# Designing a minibinder against a family 4 glycosyltransferase

The target was a glycosyltransferase family 4 protein from Enterobacteriaceae, possibly just one domain of it.

Target sequence: MSHNVIFPMLSISNHGGVRILLQIANSIANKGGRTKIICPKGTYDTRYNISDKVEIIEVGPAISNKICRWFFFTILFPFYVKNNDTVFANFFVTFYASLLSRILFKKIKIVYFIFL

Starting minibinder: FYLLKILQKIEELKGKKFSDKEIRAVLIFLYLDQFTNKGGKKRTVIVVTKDDDGKDRLLIVIYDGDKFKRKTVSVDDVDELLSIIQ

Co-folded model of the target and the binder:
Amino acid sequence: MSHNVIFPMLSISNHGGVRILLQIANSIANKGGRTKIICPKGTYDTRYNISDKVEIIEVGPAISNKICRWFFFTILFPFYVKNNDTVFANFFVTFYASLLSRILFKKIKIVYFIFL
Amino acid sequence: FYLLKILQKIEELKGKKFSDKEIRAVLIFLYLDQFTNKGGKKRTVIVVTKDDDGKDRLLIVIYDGDKFKRKTVSVDDVDELLSIIQ
Repeated sequence: MSHNVIFPMLSISNHGGVRILLQIANSIANKGGRTKIICPKGTYDTRYNISDKVEIIEVGPAISNKICRWFFFTILFPFYVKNNDTVFANFFVTFYASLLSRILFKKIKIVYFIFL
Repeated sequence: FYLLKILQKIEELKGKKFSDKEIRAVLIFLYLDQFTNKGGKKRTVIVVTKDDDGKDRLLIVIYDGDKFKRKTVSVDDVDELLSIIQ
């Protein structure tokens, strides 16, 4: 009966929505939700305040080229989600990773998080 | 073929007083959602917007495949957000 809330994060920099996403992730985890941040290896930045109840999973090899890093993240992401997980798709790459997961028959719930 | 449905959604959203930015976000969602056409379940779109004081607020749009419902919540109202993603 595992239900995870997944935040795929490709950049933890000065993007306007990162703070809000981390605030939501921290709050869910602090209220007892199983919360995971899934990010490419080497992109996790400890400067941001992330609750110790949030599991951080770094995937794939460390890749300096942004486009290659995005590609490998997309193809690897489906292997880290389970049926009934909720995924906050917050960037076009993470949206396509979520789509690939559904093509591979992972029955995930997708929350579309759009920054304007 | 899909264009007519998009135009109908634009008119529907204008009638519900969605802003141009909110309409654009829903259109982006609808374009992306056509590729997740498995299971036909309720989908939640969260749009980050600003209130009159310049503070971030979350416009939460729930789409059941037919109708859009919306609710604006404060970024700090995590309990309401959690109830919606159930």

Every structure and effect described here was predicted by computation, and none was checked by experiment.

## The binder's first strand

We begin with Ile46Val, a substitution that was predicted to be beneficial. The starting design had no reliable placement on the target. With valine, the binder's first strand lay alongside a target strand: Val46 made backbone hydrogen bonds to the target's Tyr112 and Ile114 and rested against its Phe113. Valine and isoleucine both suit strands, so perhaps the smaller side chain simply let the backbones meet more comfortably. This variant became the current lead, our reference until another outperformed it.

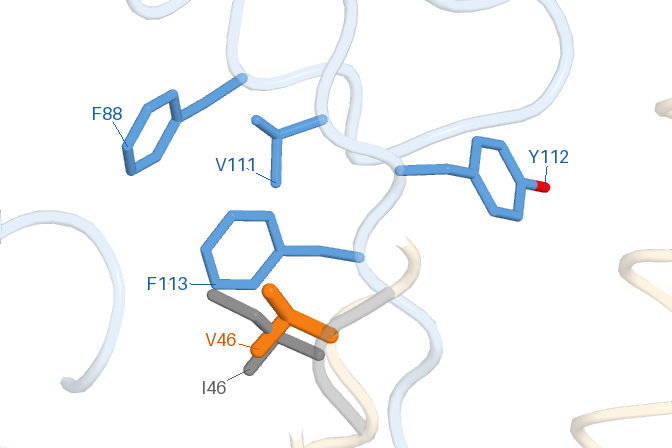
Ile46Val beside target Phe88, Val111, Tyr112 and Phe113, with the old side chain in gray, the new one in orange and target residues in blue. In every panel, a dashed line is a polar contact in that particular model; a bond that most other predictions lack is treated as absent in the text.

On the same strand, Thr44Ile was predicted to be neutral. Either residue hydrogen-bonded to the target's Tyr112 through the backbone, an interaction that needs no particular side chain, and isoleucine added no lasting contact. Threonine stayed.

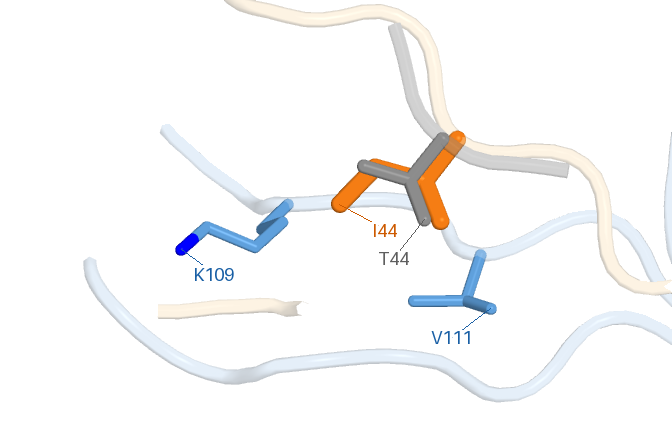
Thr44Ile with target Lys109 and Val111.

Val46Tyr + Val75His + Gln86Pro was expected to hurt severely. The complex no longer had a dependable arrangement, so the strand pairing at position 46 could not be counted on, nor could Val75's packing against the target's Ile20 and Gln23. Gln86 had only grazed target Lys109. Tyrosine may have been too bulky where even isoleucine had fared poorly, but three simultaneous changes left the cause open. All were dropped.

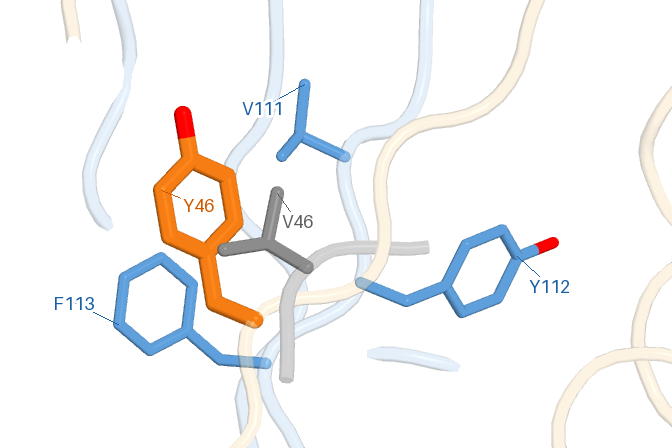
Val46Tyr with target Val111, Tyr112 and Phe113.

## The helices flanking the strand

For Asp76Asn + Asp79Arg, the predicted effect was negligible. Binder position 76 lost its hydrogen bond to the target's Gln23, and position 79, in the third helix, exchanged a salt bridge with target Lys31 for a nearby like charge. Meanwhile, the binder's Asp33 settled against target Tyr112. Those exposed polar contacts may have been worth little, since water competes for such groups. The current lead was unchanged.

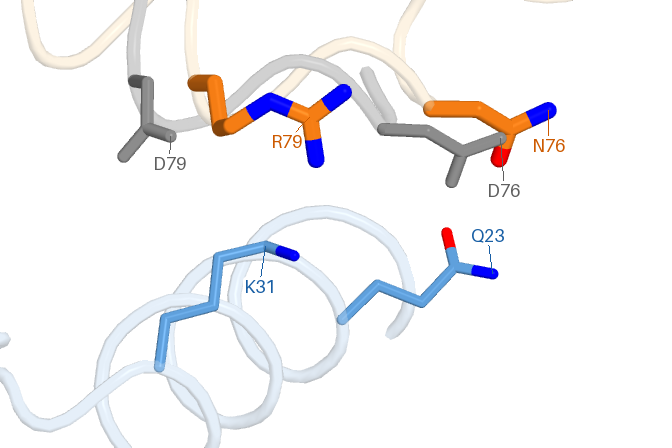
Asp76Asn and Asp79Arg with target Gln23 and Lys31.

Ala25Glu + Leu82Met was also predicted to be neutral. In the binder's second helix, position 25 shifted its contact from the target's Ile114 to Phe92. Leu82 had packed against target Ile28, whereas methionine only brushed that residue, Val5 and Phe88. The binder gained contacts elsewhere with target Leu99, Arg102 and Ile114, but its Asp56 lost a salt bridge to target Arg19. Gains and losses apparently balanced, and neither substitution was kept.

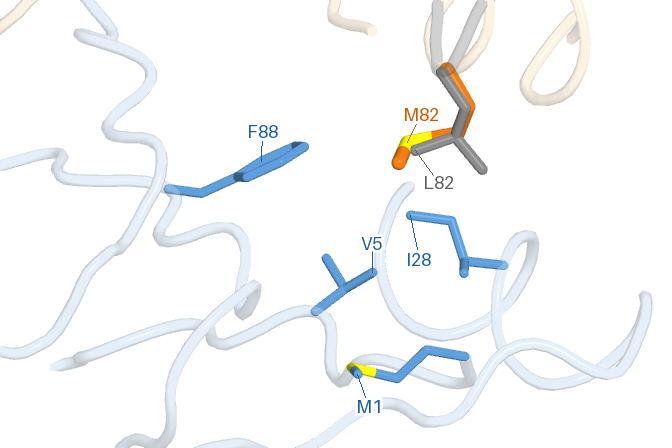
Leu82Met with target Met1, Val5, Ile28 and Phe88.

Phe29Met, in the second helix, was expected neither to help nor to hurt. Phenylalanine had made glancing contact with the target's Ile114, while the flexible methionine lay against target Tyr112. That new contact brought no clear advantage, so phenylalanine remained for now.

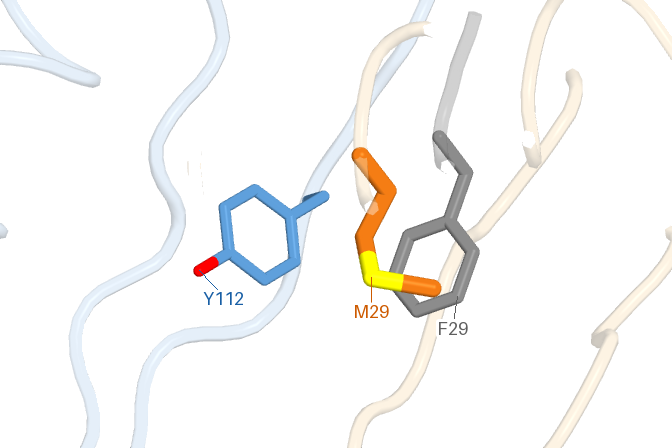
Phe29Met with target Tyr112.

The combination Lys21Ala + Thr44Val + Val78Tyr left predicted binding essentially unchanged. Position 21 gave up a faint contact with target Leu116, and position 44 kept its backbone bond. Val78 had touched Ser27 and Ile28 on a target helix; tyrosine lay against Gln23, Ile24 and Ser27 instead. The binder's Val75 and Asp76 lost their hold on target Gln23, while its Asp33 and Thr36 gained contacts with target Tyr112 and Ile103. The larger ring seemed mainly to redistribute contacts, and the variant was set aside.

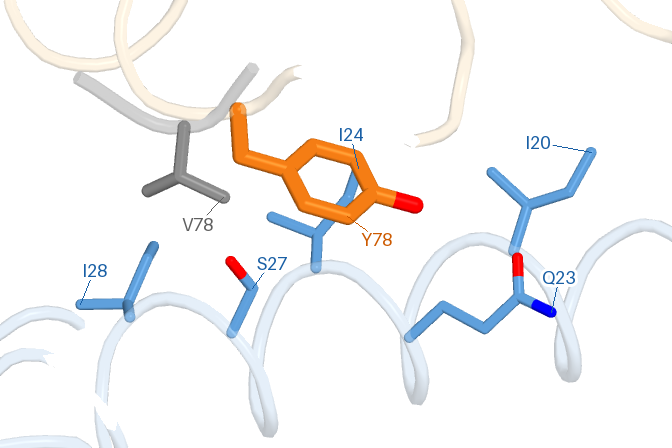
Val78Tyr with target Ile20, Gln23, Ile24, Ser27 and Ile28.

Ile28Arg + Phe29Met + Leu81Phe was predicted to boost binding. Binder position 28 had no persistent contact before or after, and Met29 now met the target's Phe95. In the third helix, Leu81 had reached only target Ile24, but phenylalanine also reached Phe88 and Phe113. The binder's Asp33, Thr36 and Asn37 gained contacts with target Tyr112, Ile103 and Arg102, respectively, although its Val78 and Ile85 lost some packing.

An aromatic ring filling a hydrophobic patch between the target's helix and sheet was an attractive explanation, especially as Phe29Met alone had been neutral. Still, no variant isolated Leu81Phe. All three substitutions entered the current lead.

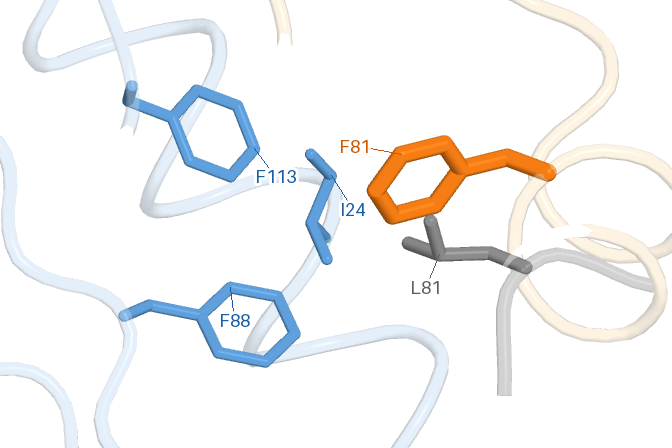
Leu81Phe with target Ile24, Phe88 and Phe113.

With Lys14Tyr + Phe81Arg, the predicted effect was negative. Tyr14 gave the binder's first helix a new contact with target Leu116, but Arg81 kept none of the ring's contacts with target Ile24, Phe88 and Phe113. Other packing shifted around the target's Ile20 and Ile24. A charged group is costly to bury among hydrophobic residues, which probably contributed to the decline. The current lead kept Lys14 and Phe81.

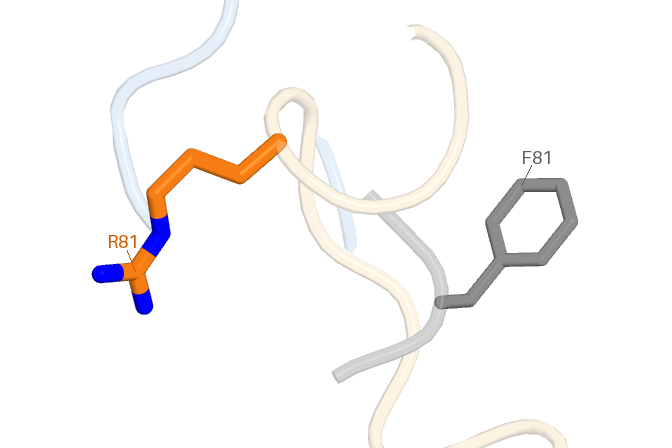
Phe81Arg, with the old binder laid onto the new pose and no target residue near enough to be drawn.

## The paired strands and their surroundings

Asp33Leu + Val48Asp was predicted to be strongly deleterious. The binder's Asp33 had formed a salt bridge with target Arg102 and had both hydrogen-bonded to and packed against target Tyr112. Leucine did none of this, and the binder's Thr36 and Asn37 lost their contacts too.

Val48 had lain against target Phe113 and Phe115 while pairing with the backbone of Ile114 and Leu116. Aspartate touched target Ile20 and Phe115 and bonded to the Leu116 backbone, but the regular pairing at this position was gone. The variant had removed a charge from a polar site and added one to a greasy site. Either could have been costly, and both were discarded.

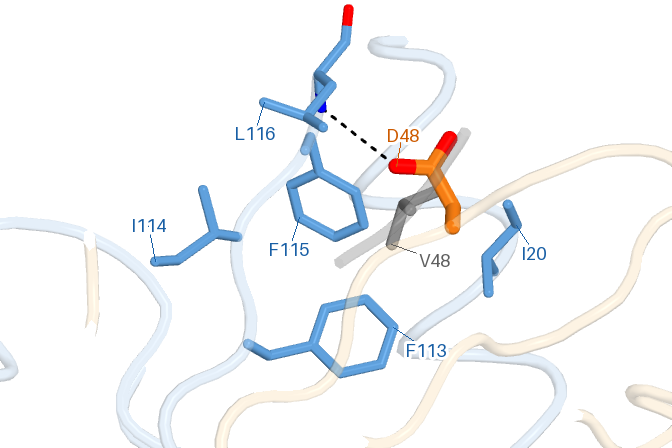
Val48Asp with target Ile20, Phe113, Ile114, Phe115 and Leu116.

Next came Leu3Pro + Lys16Arg + Lys21Phe + Arg43Thr, which was predicted to boost binding greatly. None of the four original residues had a stable target contact, and among their replacements only Thr43 even skimmed the target, at Tyr112. The visible gain was at the binder's unchanged Lys41, which now hydrogen-bonded to target Asn84 and lay along Lys107 and Lys109.

Removing Arg43 may have helped this loop approach a positively charged region, but the contacts did not readily explain so large an effect. The four substitutions were carried forward together.

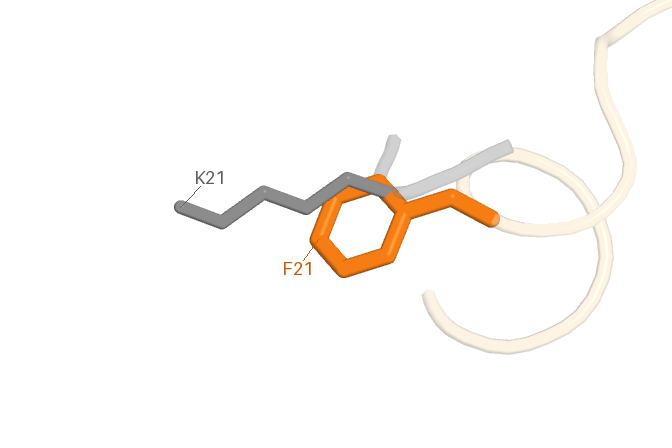
Lys21Phe, with no target residue close enough to appear.

On the binder's second strand, Leu58Phe was expected to help. Leucine had made no lasting contact, whereas phenylalanine reached the target's Ile20 and Phe113. The binder's Val47 also gained packing against target Ile114, while its Val75 lost contact with target Ile20. Here the benefit belonged to a single substitution, most likely because the larger ring covered hydrophobic surface that leucine had missed. Phe58 joined the current lead.

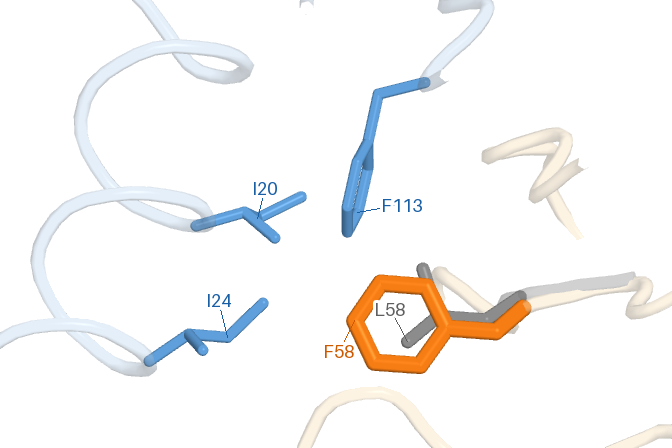
Leu58Phe with target Ile20, Ile24 and Phe113.

## Around the target's Arg102 and the adjoining strand

Thr36Leu + Thr44Ile was predicted to diminish binding sharply. At the end of the second helix, Thr36 had touched the target's Arg102 and Ile103; leucine touched Leu99 and Ile103 instead. The binder's Asn37 lost target Arg102 as well, and its Val45 lost target Tyr112, although Phe58 gained target Ile24. Position 44 kept its backbone bond and its packing against target Val111.

Because Thr44Ile had been neutral earlier, suspicion fell on the bulkier Leu36, though the surrounding design had since changed. The variant was rejected.

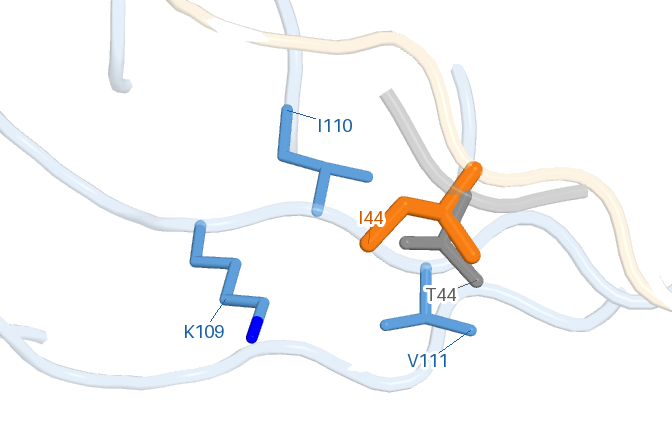
Thr44Ile with target Lys109, Ile110 and Val111.

For Gly39Asp, in the following loop, the predicted effect was strongly negative. Neither residue held on to the target, and the only contact lost was a backbone hydrogen bond between the binder's Ile85 and target Lys109. That hardly explained the size of the drop. Glycine can adopt backbone angles that other residues resist, so the loop may have depended on it. Gly39 stayed.

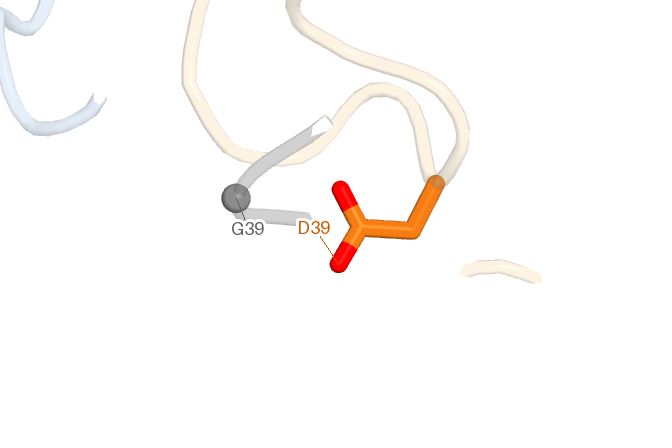
Gly39Asp, with the old binder laid onto the new pose and no target residue within drawing range.

Asn37Gln, in the same loop, was expected to hurt. Both amides packed against the target's Arg102, so the contacts offered no clear reason. Glutamine's extra methylene may have fitted this corner less well, and asparagine was retained.

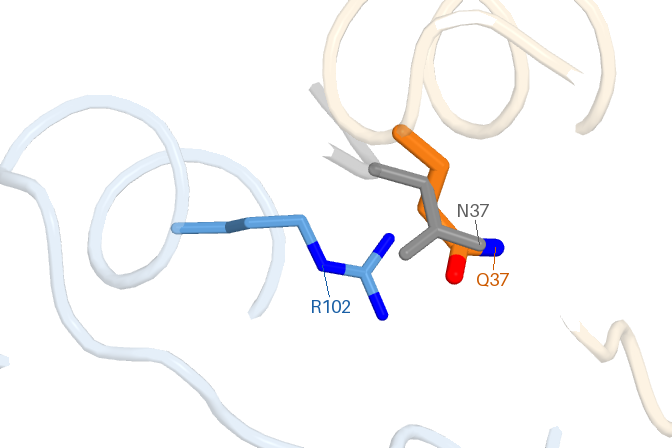
Asn37Gln with target Arg102.

Glu22Tyr + Asp33Glu was predicted to be deleterious. Binder position 22 lost a marginal contact with target Leu116. Glu33 reproduced aspartate's salt bridge to target Arg102 and its hydrogen bond and packing with target Tyr112. The longer acid may have made those interactions with poorer geometry, or Tyr22 may have been responsible. Neither was adopted.

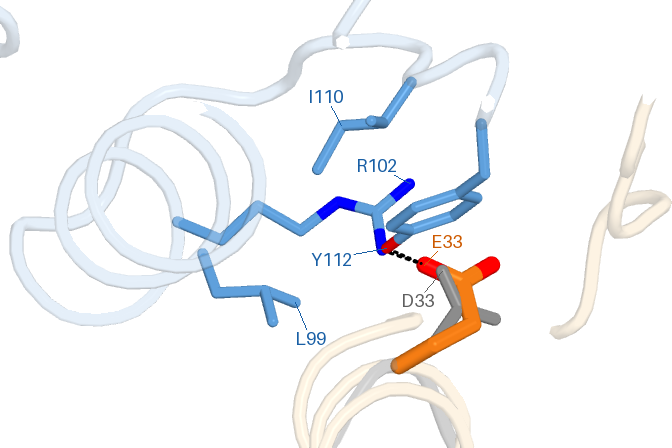
Asp33Glu with target Leu99, Arg102, Ile110 and Tyr112.

## Along the first strand and second helix

Arg28Ile + Lys41Val + Val46Thr + Val47Ile was predicted to diminish binding. The binder's Ile28 sat more firmly against target Tyr96 than arginine had, but Val41 kept only the contact with target Lys109, losing Lys107 and the hydrogen bond to Asn84. Thr46 and Ile47 preserved their predecessors' contacts, while the binder's Val26, Asn37 and Val48 each lost some packing.

Shortening Lys41 or placing a hydroxyl beside target Phe113 could each have contributed. The current lead stood.

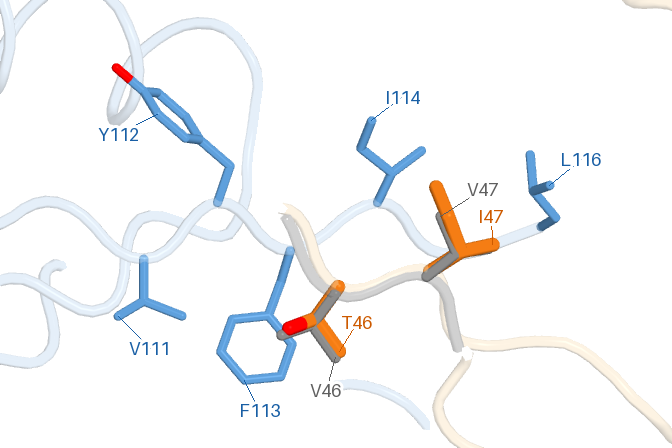
Val46Thr and Val47Ile with target Val111, Tyr112, Phe113, Ile114 and Leu116.

Val26Ile + Thr44Ile was predicted to be beneficial. In the second helix, Ile26 kept valine's contact with the target's Ile114, now with a slightly larger side chain. Ile44 retained the backbone bond and the packing on target Val111, and additionally reached target Lys109. The binder's Lys41 gained target Ile108, and its Thr49 gained target Leu116.

The strand thus seemed better seated at both ends. Since Thr44Ile had also appeared in a neutral variant and a much poorer one, any benefit from it probably depended on context. Both substitutions entered the current lead.

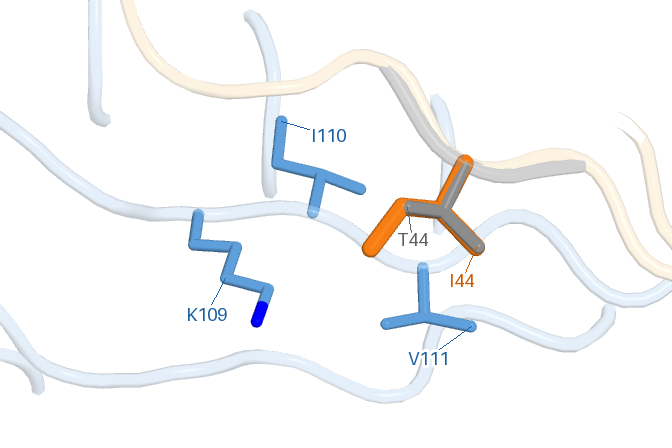
Thr44Ile with target Lys109, Ile110 and Val111.

Met29Phe + Asn37His + Ile44Gly + Phe58Tyr was expected to hurt badly. The binder's Phe29 and Tyr58 kept the same partners as their predecessors, but His37 only grazed target Arg102. Gly44 gained backbone bonding to target Ile110 while surrendering the packing against Lys109 and Val111. The binder's Asp33 also lost target Tyr112, and its Thr36 lost target Arg102.

Glycine tends to destabilize strands, and the network around Arg102 had frayed, but the blame could not be divided among four substitutions. None was kept.

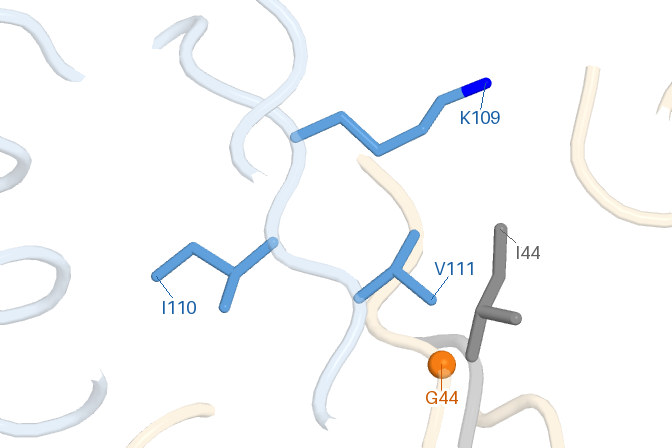
Ile44Gly with target Lys109, Ile110 and Val111.

## The interface as a whole

The best design overall was the one reached with Val26Ile + Thr44Ile. It was predicted to bind far better than the start, with a confidently modelled interface.

Final minibinder: FYPLKILQKIEELKGRKFSDFEIRAILRMLYLDQFTNKGGKKTIVVVVTKDDDGKDRFLIVIYDGDKFKRKTVSVDDVDEFLSIIQ

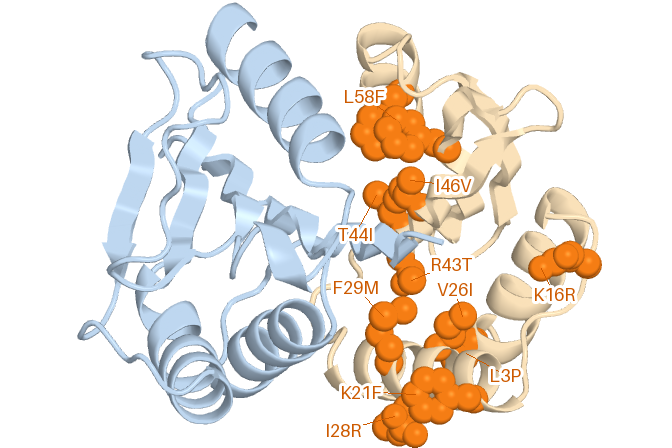
The whole final complex, with the target in pale blue, the binder in pale orange and side chains that differ from the start as orange spheres.

So what did this target want? The predictions favored a binder strand, residues 44 to 48, paired with the target's backbone from Tyr112 to Leu116. Its preferred side chains were hydrophobic and branched near the backbone, with compact valines at 46 and 48 against target Phe113. Beside it, the predictions favored phenylalanines at binder positions 58 and 81, together covering target Ile20, Ile24, Phe88 and Phe113. Binder Ile26 and Met29 added packing against target Ile114, Phe95 and Tyr112.

At the polar edge, the predictions favored short side chains: Asp33 to engage target Arg102 and Tyr112, with Thr36 and Asn37 alongside. They also favored keeping Gly39 in the loop and the long Lys41 reaching target Asn84.

The clearest predicted liabilities, each shown by a single substitution, were aspartate at binder position 39 and glutamine at 37. Combined variants also argued against bulk at 36 or 46, charge at 48 or 81, a hydrophobic residue at 33 and glycine at 44.